# Fitting a minibinder to RecO

The binder covers a largely helical surface of RecO, a DNA repair protein from Acetatifactor. Nonpolar side chains line its middle, while charged residues, a strand and loops form its border. Against it sits a 63-residue minibinder with two helices and a short tail. Nothing here has been made or assayed: structures and binding effects alike are computed.

Target: MQDYIWVTGIILKQSPAGEYDRRISLLTREKGKVAAFARGARKPGSRLAAATIPFSFGNFKLYEGRSSYTLSEADVKNYFEELRSDYIGACYGMYFAEVTDFCTREGNDEREMMKLLYQSLRALCAASLPNPLVRCIFECRTMAVNGEFPRDFTKEAFAELAGAGEAEDSTLYALRYITSSPVEKLYTFNVTNSVLGQLQAVADRYMKRFAGHQFKSLEVLQTLC

Starting binder: NGWVKIYKIIAKKIKKKFKKLRKKAKKKGDDKEAEKLYKKYKKILRKLKELLREMIGDEEDLQ

Computed backbone of the complex, before any changes:
């Protein structure tokens, strides 16, 4: 038990593990997506109780066992607390976490997905862009990171991309920007309602191909909106 | 934990929305639509509970 590592990560989900413990899914910079046990996290007064729920982001001290990690300490840097008083934003955050969990794997380099999730949650907290636009940017960039999104955005290709209609130039520019810009700069532009509608059409079409199922969080969100 | 508060707010909003829709359907005499809306409501509420089990640290607090 002397081989501790510190990782930077974000809690994606958790579940009970026996009477006193939690099993967590943690997306990390250093180790990809990891499963870990948070011993005693369910005991009264546990220091790990708050740190092991989504969307705790920060530094986590892991000890590597034979078959799994154990979480011993957490230094949370951002709880994304604004979402806890914004139930619509919280629904979008749950959706982003559900999609991220779907498309990330243990042992993979998931740094791009971790940065994207972090910046997307920040964008929801800032509330400076419409949540539907934040969603479209997140969806398109997620698919691009996973190699499941087009790279060529011409007017000629748009009918195939969206399933109907002629693209506005601003839509094509936005798609190029979303797929090629640094993750830290994705949430720096707004669009017209017309362009947003075109972005939504592309995102919806490709998300159906990308995921073979309906996300629970999206169904809840669509009911609320 | 603020996620319990979020669950309660979302559940209340969903309940209110479907109550309004079902009342509208019953006033029009569309009992089939009212039953369909009730089933939809129960389905969405189940999915919300599943999500919160993954988000809430102490699931006992939801029971």
């Amino acid at each position: 038990m002397q081989d501790y590592i510190w990782v930077t990560g974000i809690i994606l989900k958790q579940s009970p593990a026996g009477e006193y413990d939690r099993r967590i899914s943690l997306l990390t910079r250093e180790k990809g997506k990891v499963a870990a046990f948070a011993r005693g996290a369910r005991k009264p007064g546990s220091r790990l109780a708050a740190a092991t729920i989504p969307f705790s982001f920060g530094n986590f001290k892991l000890y590597e066992g034979r078959s799994s990690y154990t979480l011993s300490e957490a230094d949370v840097k951002n709880y994304f607390e604004e979402l806890r008083s914004d139930y619509i934003g919280a629904c979008y955050g749950m959706y982003f976490a559900e999609v991220t969990d779907f498309c990330t794997r243990e042992g993979n380099d998931e740094r791009e997905m971790m940065k994207l999730l972090y910046q997307s949650l920040r964008a929801l907290c800032a509330a400076s862009l419409p949540n539907p636009l934040v969603r479209c940017i997140f969806e398109c960039r997620t698919m691009a990171v996973n190699g499941e999104f087009p790279r060529d955005f011409t007017k000629e290709a748009f009918a195939e991309l969206a399933g109907a209609g002629e693209a506005e130039d601003s839509t094509l520019y936005a798609l190029r920007y979303i797929t090629s810009s640094p993750v830290e700069k994705l949430y720096t532009f707004n669009v017209t309602n017309s362009v947003l509608g075109q972005l939504q059409a592309v995102a919806d079409r490709y998300m159906k191909r990308f995921a073979g199922h309906q996300f629970k969080s999206l169904e809840v969100l669509q009911t609320l909106c | 934990n603020g996620w319990v508060k979020i669950y309660k707010i979302i559940a209340k909003k969903i309940k209110k929305k479907f109550k309004k829709l079902r009342k509208k359907a019953k006033k029009k005499g569309d009992d089939k639509e009212a039953e369909k809306l009730y089933k939809k409501y129960k389905k969405i509420l189940r999915k919300l509970k599943e999500l919160l089990r993954e988000m809430i640290g102490d699931e006992e607090d939801l029971q």

Initially, the binder's first helix runs from target P54 and F55 past Y87 to T223 and L224. Its second lies along target M94 and the helix carrying K216, E219 and V220, ending near Q14. Mutations always refer to the binder. Each variant is built on and compared with the incumbent, the best design so far.

## The helix flanks and the tail

What does F18L+D58T do?

Prediction: The pair is tolerated. Binder F18 rests on target T223, whereas leucine makes no lasting contact. Binder Y41 now meets T223, perhaps compensating, and binder E50 forms a salt bridge with target K216. Position 58 only grazes the target with either side chain.

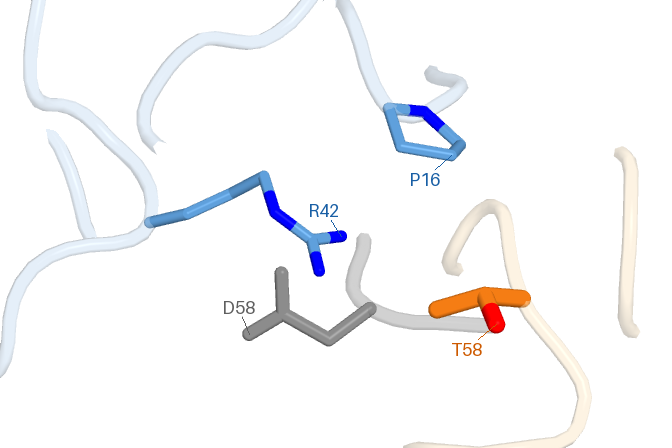
D58T near target P16 and R42, with the old binder laid onto the new pose, the old side chain gray, the new one orange and target residues blue. Each close-up shows one of several predicted models, with close polar atoms joined by dashes; the text counts only contacts that most of the models share.

How does K13R+I56L fare?

Prediction: It ranks level with the incumbent. Arginine keeps the lysine's packing on target Y87 and adds a hydrogen bond to it, without evident benefit. Binder position 56 bonds to target Q14 through its backbone, which leucine supplies as well as isoleucine.

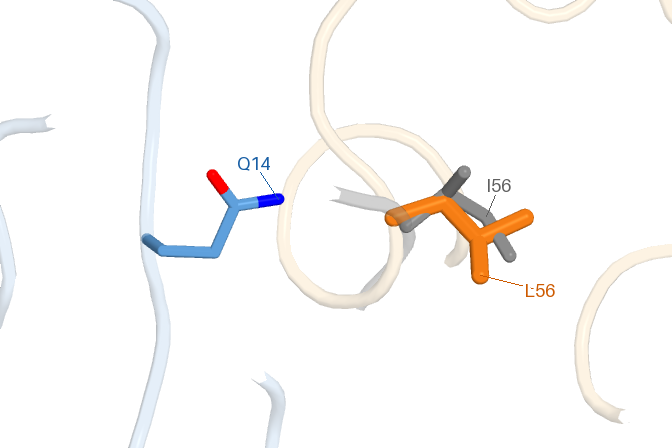
I56L beside target Q14.

And K13R+E60N?

Prediction: Again the ranking holds. The arginine repeats its hydrogen bond to target Y87, and neither residue at binder position 60 settles on the target. With two different partners, the extra bond brings no predicted gain.

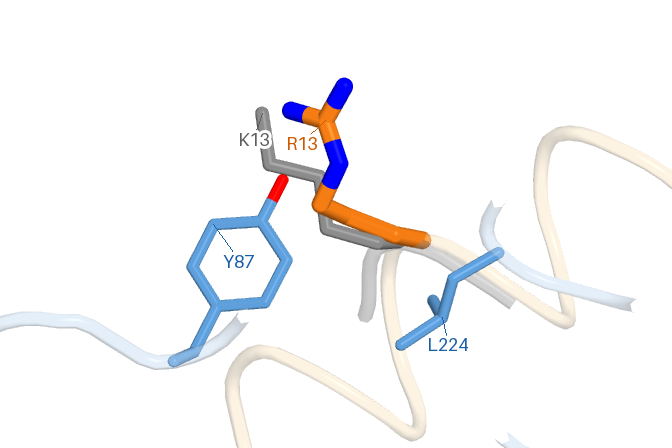
K13R with target Y87 and L224.

What follows from I44V+E60I?

Prediction: The outcome is neutral. Binder I44 lies against target E219 and T223; the shorter valine meets V220 and T223, keeping a nonpolar group on that helix. Position 60 stays out of contact, and binder I6 loses target A90.

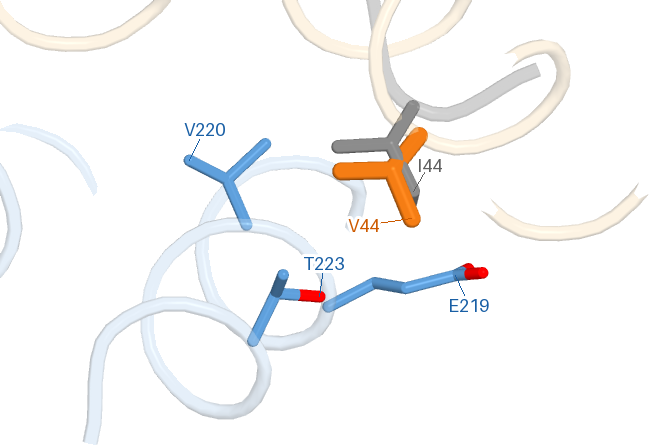
I44V with target E219, V220 and T223.

Where does I14M+D58F rank?

Prediction: Alongside the incumbent. Binder I14 packs against target T223 and L224, but the flexible methionine only brushes them and V220. Phenylalanine at 58 finds no stable partner. The contacts do not explain why the looser packing costs nothing.

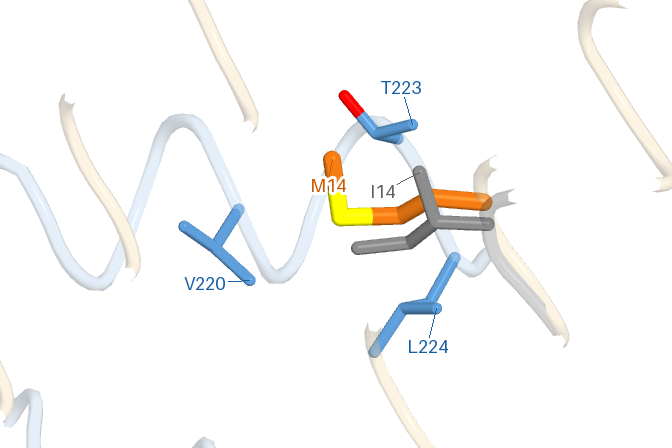
I14M with target V220, T223 and L224.

## Along the second helix

What is the effect of R53D+M55A?

Prediction: These mutations are predicted to be tolerated. Binder M55 covers target P54 and F55, while alanine reaches only P54, and binder I6 slips off target A90. Position 53 goes from skimming target Q14 to a backbone hydrogen bond with it, and binder E50 pairs with target K216. These changes may offset each other.

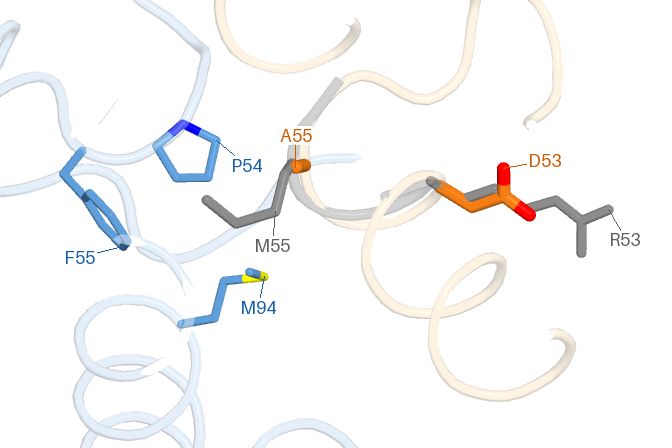
M55A and R53D, with target P54, F55 and M94.

How does E50R+E54Q compare?

Prediction: There is no appreciable change. Binder R50 still packs on target K216, but brings a like charge close to it. Binder Q54 gives up the glutamate's salt bridge to K216, packs on target K13 and retains a backbone bond to Q14. Charge pairing with K216 seems dispensable here.

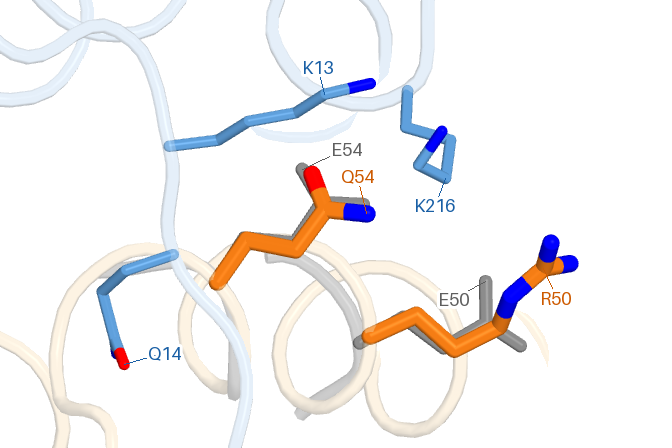
E54Q and E50R, with target K13, Q14 and K216.

What about I44L+E50D?

Prediction: The variant ranks about the same. Leucine keeps the isoleucine's contacts with target E219 and T223 and adds V220, while aspartate lies against target K216 as glutamate does. Binder K17 replaces I14 in packing on target T223. Position 44 appears to accept several aliphatic shapes.

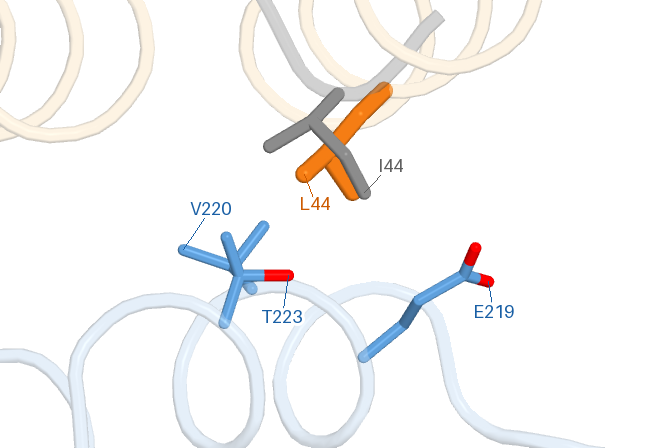
I44L with target E219, V220 and T223.

What does K43R+L51F bring?

Prediction: A predicted loss. Arginine turns a glancing contact with target E219 into a salt bridge. Phenylalanine keeps the leucine's contacts with target M94 and S217 and extends to E98 and K216. A bulky ring among charged groups could be costly, but the added contacts do not explain the drop, and neither mutation is isolated.

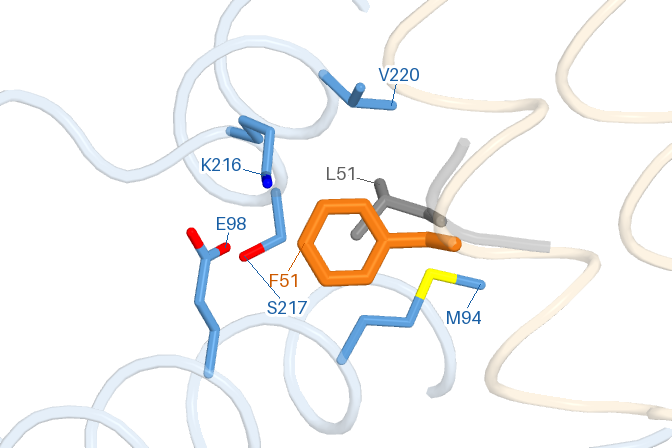
L51F among target M94, E98, K216, S217 and V220.

How does I44Q+R53Y fare?

Prediction: It ranks lower. Glutamine trades the isoleucine's packing on target E219 and T223 for a hydrogen bond to T223. Tyrosine at 53 settles on target S15 and P16, where arginine only skims Q14. Since valine and leucine are tolerated at 44, lost nonpolar packing is a plausible cause, though the tyrosine may contribute.

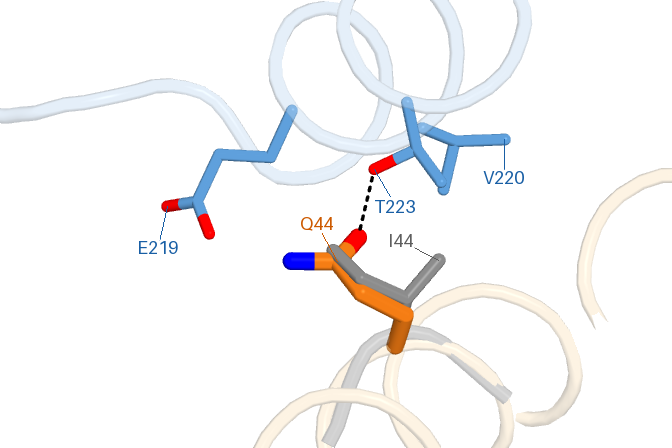
I44Q with target E219, V220 and T223.

What happens with E50F+R53N?

Prediction: The ranking is essentially unmoved. Phenylalanine lies along target K216 as glutamate does, and binder N53 gains a backbone bond to target Q14. Binder E54 exchanges its K216 salt bridge for packing on target K13, and binder W3 stops packing on target P54. Position 50 thus accepts acidic, basic and aromatic side chains.

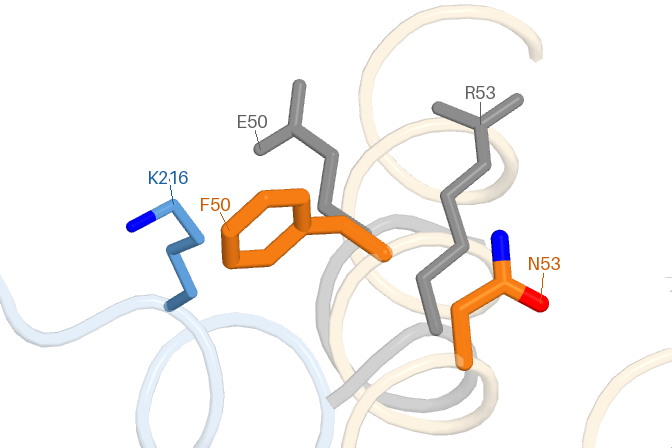
E50F beside target K216.

## The nonpolar centre and its rim

What is the result of I10V+M55F?

Prediction: This variant ranks higher and becomes the incumbent. Valine keeps the isoleucine's contacts with target Y87 and L224 but not C91. At binder position 55, phenylalanine stays on target P54 and reaches A97 in place of target F55. Binder W3 loses its packing and hydrogen bond at P54. A rigid ring may fill this nonpolar site better than methionine, although the credit belongs to the pair.

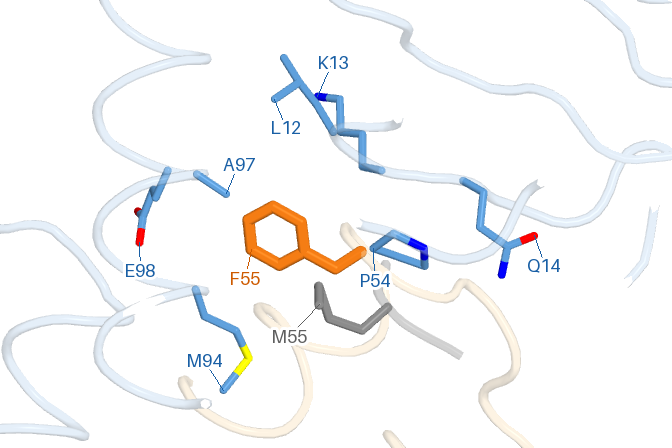
M55F among target L12, K13, Q14, P54, M94, A97 and E98.

With both carried forward, what does I44K+L52V do?

Prediction: It is predicted to be damaging. Binder I44 in the incumbent covers target E219, V220 and T223; lysine hardly reaches E219 or T223, despite the nearby acid. Shortening binder L52 removes its contact with target M94. Binder F18 also loses target T223, and binder K47 stops packing on target K216. The result fits a nonpolar preference at 44, but either mutation could be responsible.

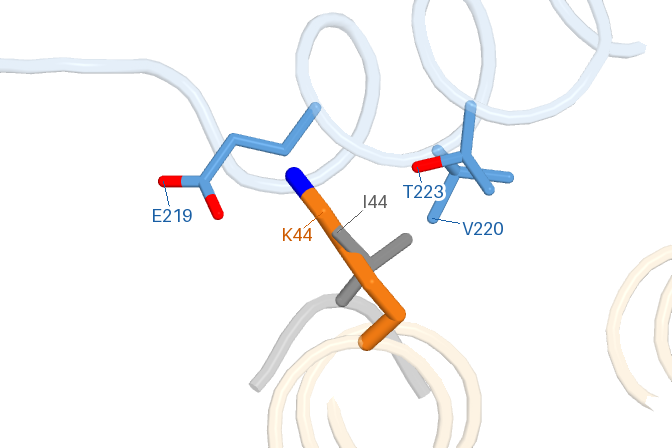
I44K with target E219, V220 and T223.

Where does L51F+I56L stand?

Prediction: Level with the incumbent. Binder L51 here packs only on target S217, and phenylalanine adds M94 and E98, while binder L52 loses M94. Binder L56 keeps backbone bonding to target Q14 and adds packing on P54. Binder W3 regains P54, and I14 meets target L224. The ring at 51 is therefore not always damaging, though neither variant carrying it improves.

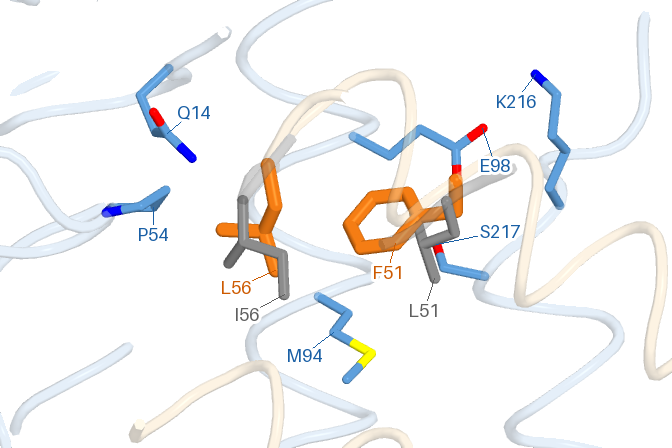
L51F and I56L, with target Q14, P54, M94, E98, K216 and S217.

How does L51V+E54Q compare?

Prediction: A predicted gain, making this the new incumbent. Although smaller than leucine, valine adds target M94 and K216 to the S217 contact. Binder Q54 drops the salt bridge to K216 and packs on target K13, while binder E50 takes over the bridge. E54Q is neutral alongside E50R, so the benefit may come from the compact valine, from keeping an acid at 50, or both.

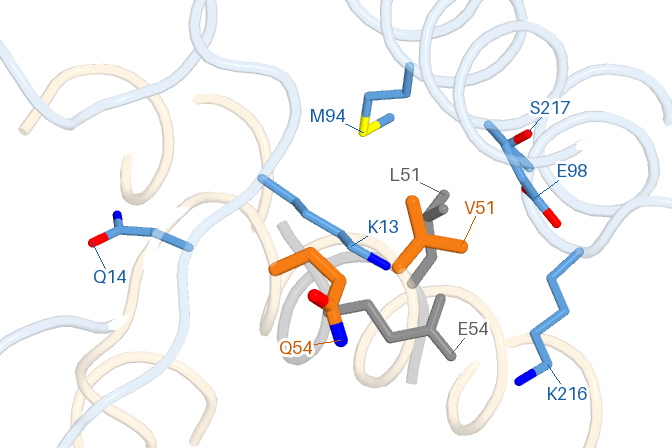
L51V and E54Q, with target K13, Q14, M94, E98, K216 and S217.

On that background, what does K47Y+G57D do?

Prediction: The pair is predicted to be advantageous and is carried forward. Tyrosine keeps the lysine's packing on target K216 and E219, and the salt bridge to E219 passes to binder K43. Where glycine only grazes the target, binder D57 forms a salt bridge with target R22. Binder Q54 also gains target P54, while V10 loses a C91 contact present in the preceding model. The ring's broad face and the new charge pair could each help.

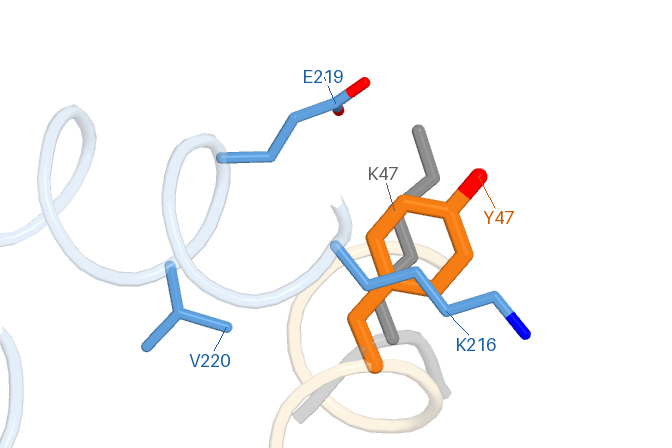
K47Y with target K216, E219 and V220.

What comes of V10L+Y47Q?

Prediction: It ranks lower, and the incumbent stays. Leucine adds target C91 to the valine's contacts with Y87 and L224. Glutamine keeps the tyrosine's partners, target K216 and E219, and hydrogen-bonds to E219. However, binder I14 loses target T223 and binder V51 loses target S217. Leucine may nudge the helices out of place, or the aromatic face may be missed.

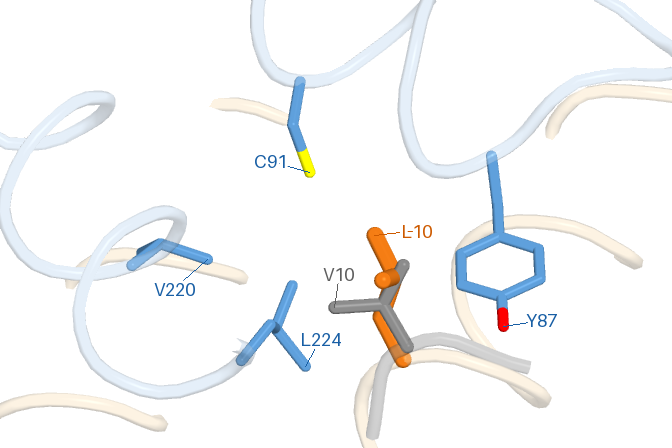
V10L with target Y87, C91, V220 and L224.

## The whole interface

The best design carries I10V+K47Y+L51V+E54Q+M55F+G57D. It ranks far higher than the start, and its interface is modelled with confidence.

Final binder: NGWVKIYKIVAKKIKKKFKKLRKKAKKKGDDKEAEKLYKKYKKILRYLKEVLRQFIDDEEDLQ

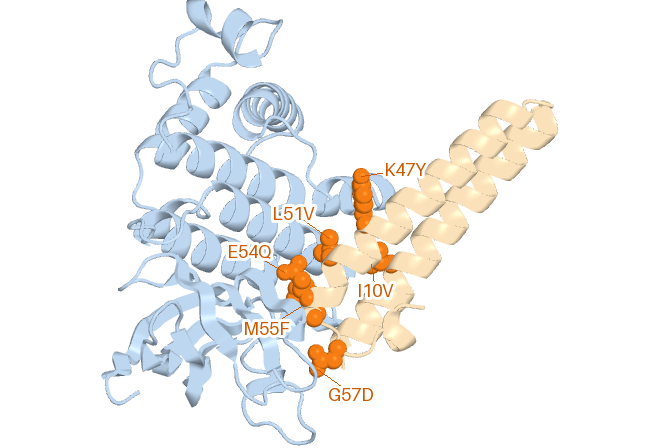
The final complex, with the target pale blue, the binder pale orange and side chains that differ from the start as orange spheres.

The predictions favor a mostly nonpolar core. On the first helix, binder W3, I6, I9 and V10 cover target F55, R84, Y87, A90 and L224, while I14, K17 and F18 meet target T223. Of these, only positions 10, 14 and 18 are varied. On the second, binder I44 and L48 cover target V220, V51 and L52 meet target M94, and binder F55 lies on target P54, F55 and M94.

The preferred side chains are aliphatic at binder position 44, compact at 10 and 51, and aromatic at 47 and 55, with glutamine at 54. At the rim, the model pairs binder K43, E50 and D57 with target E219, K216 and R22, respectively, though position 50 is permissive and 58 and 60 seem to matter little. Because mutations come in pairs, each preference remains an inference.

The predictions argue against polar or charged residues at 44, and suggest caution with shortening L52, placing a large ring at 51, or combining leucine at 10 with glutamine at 47. An added hydrogen bond or salt bridge is no guarantee of a predicted gain on this surface.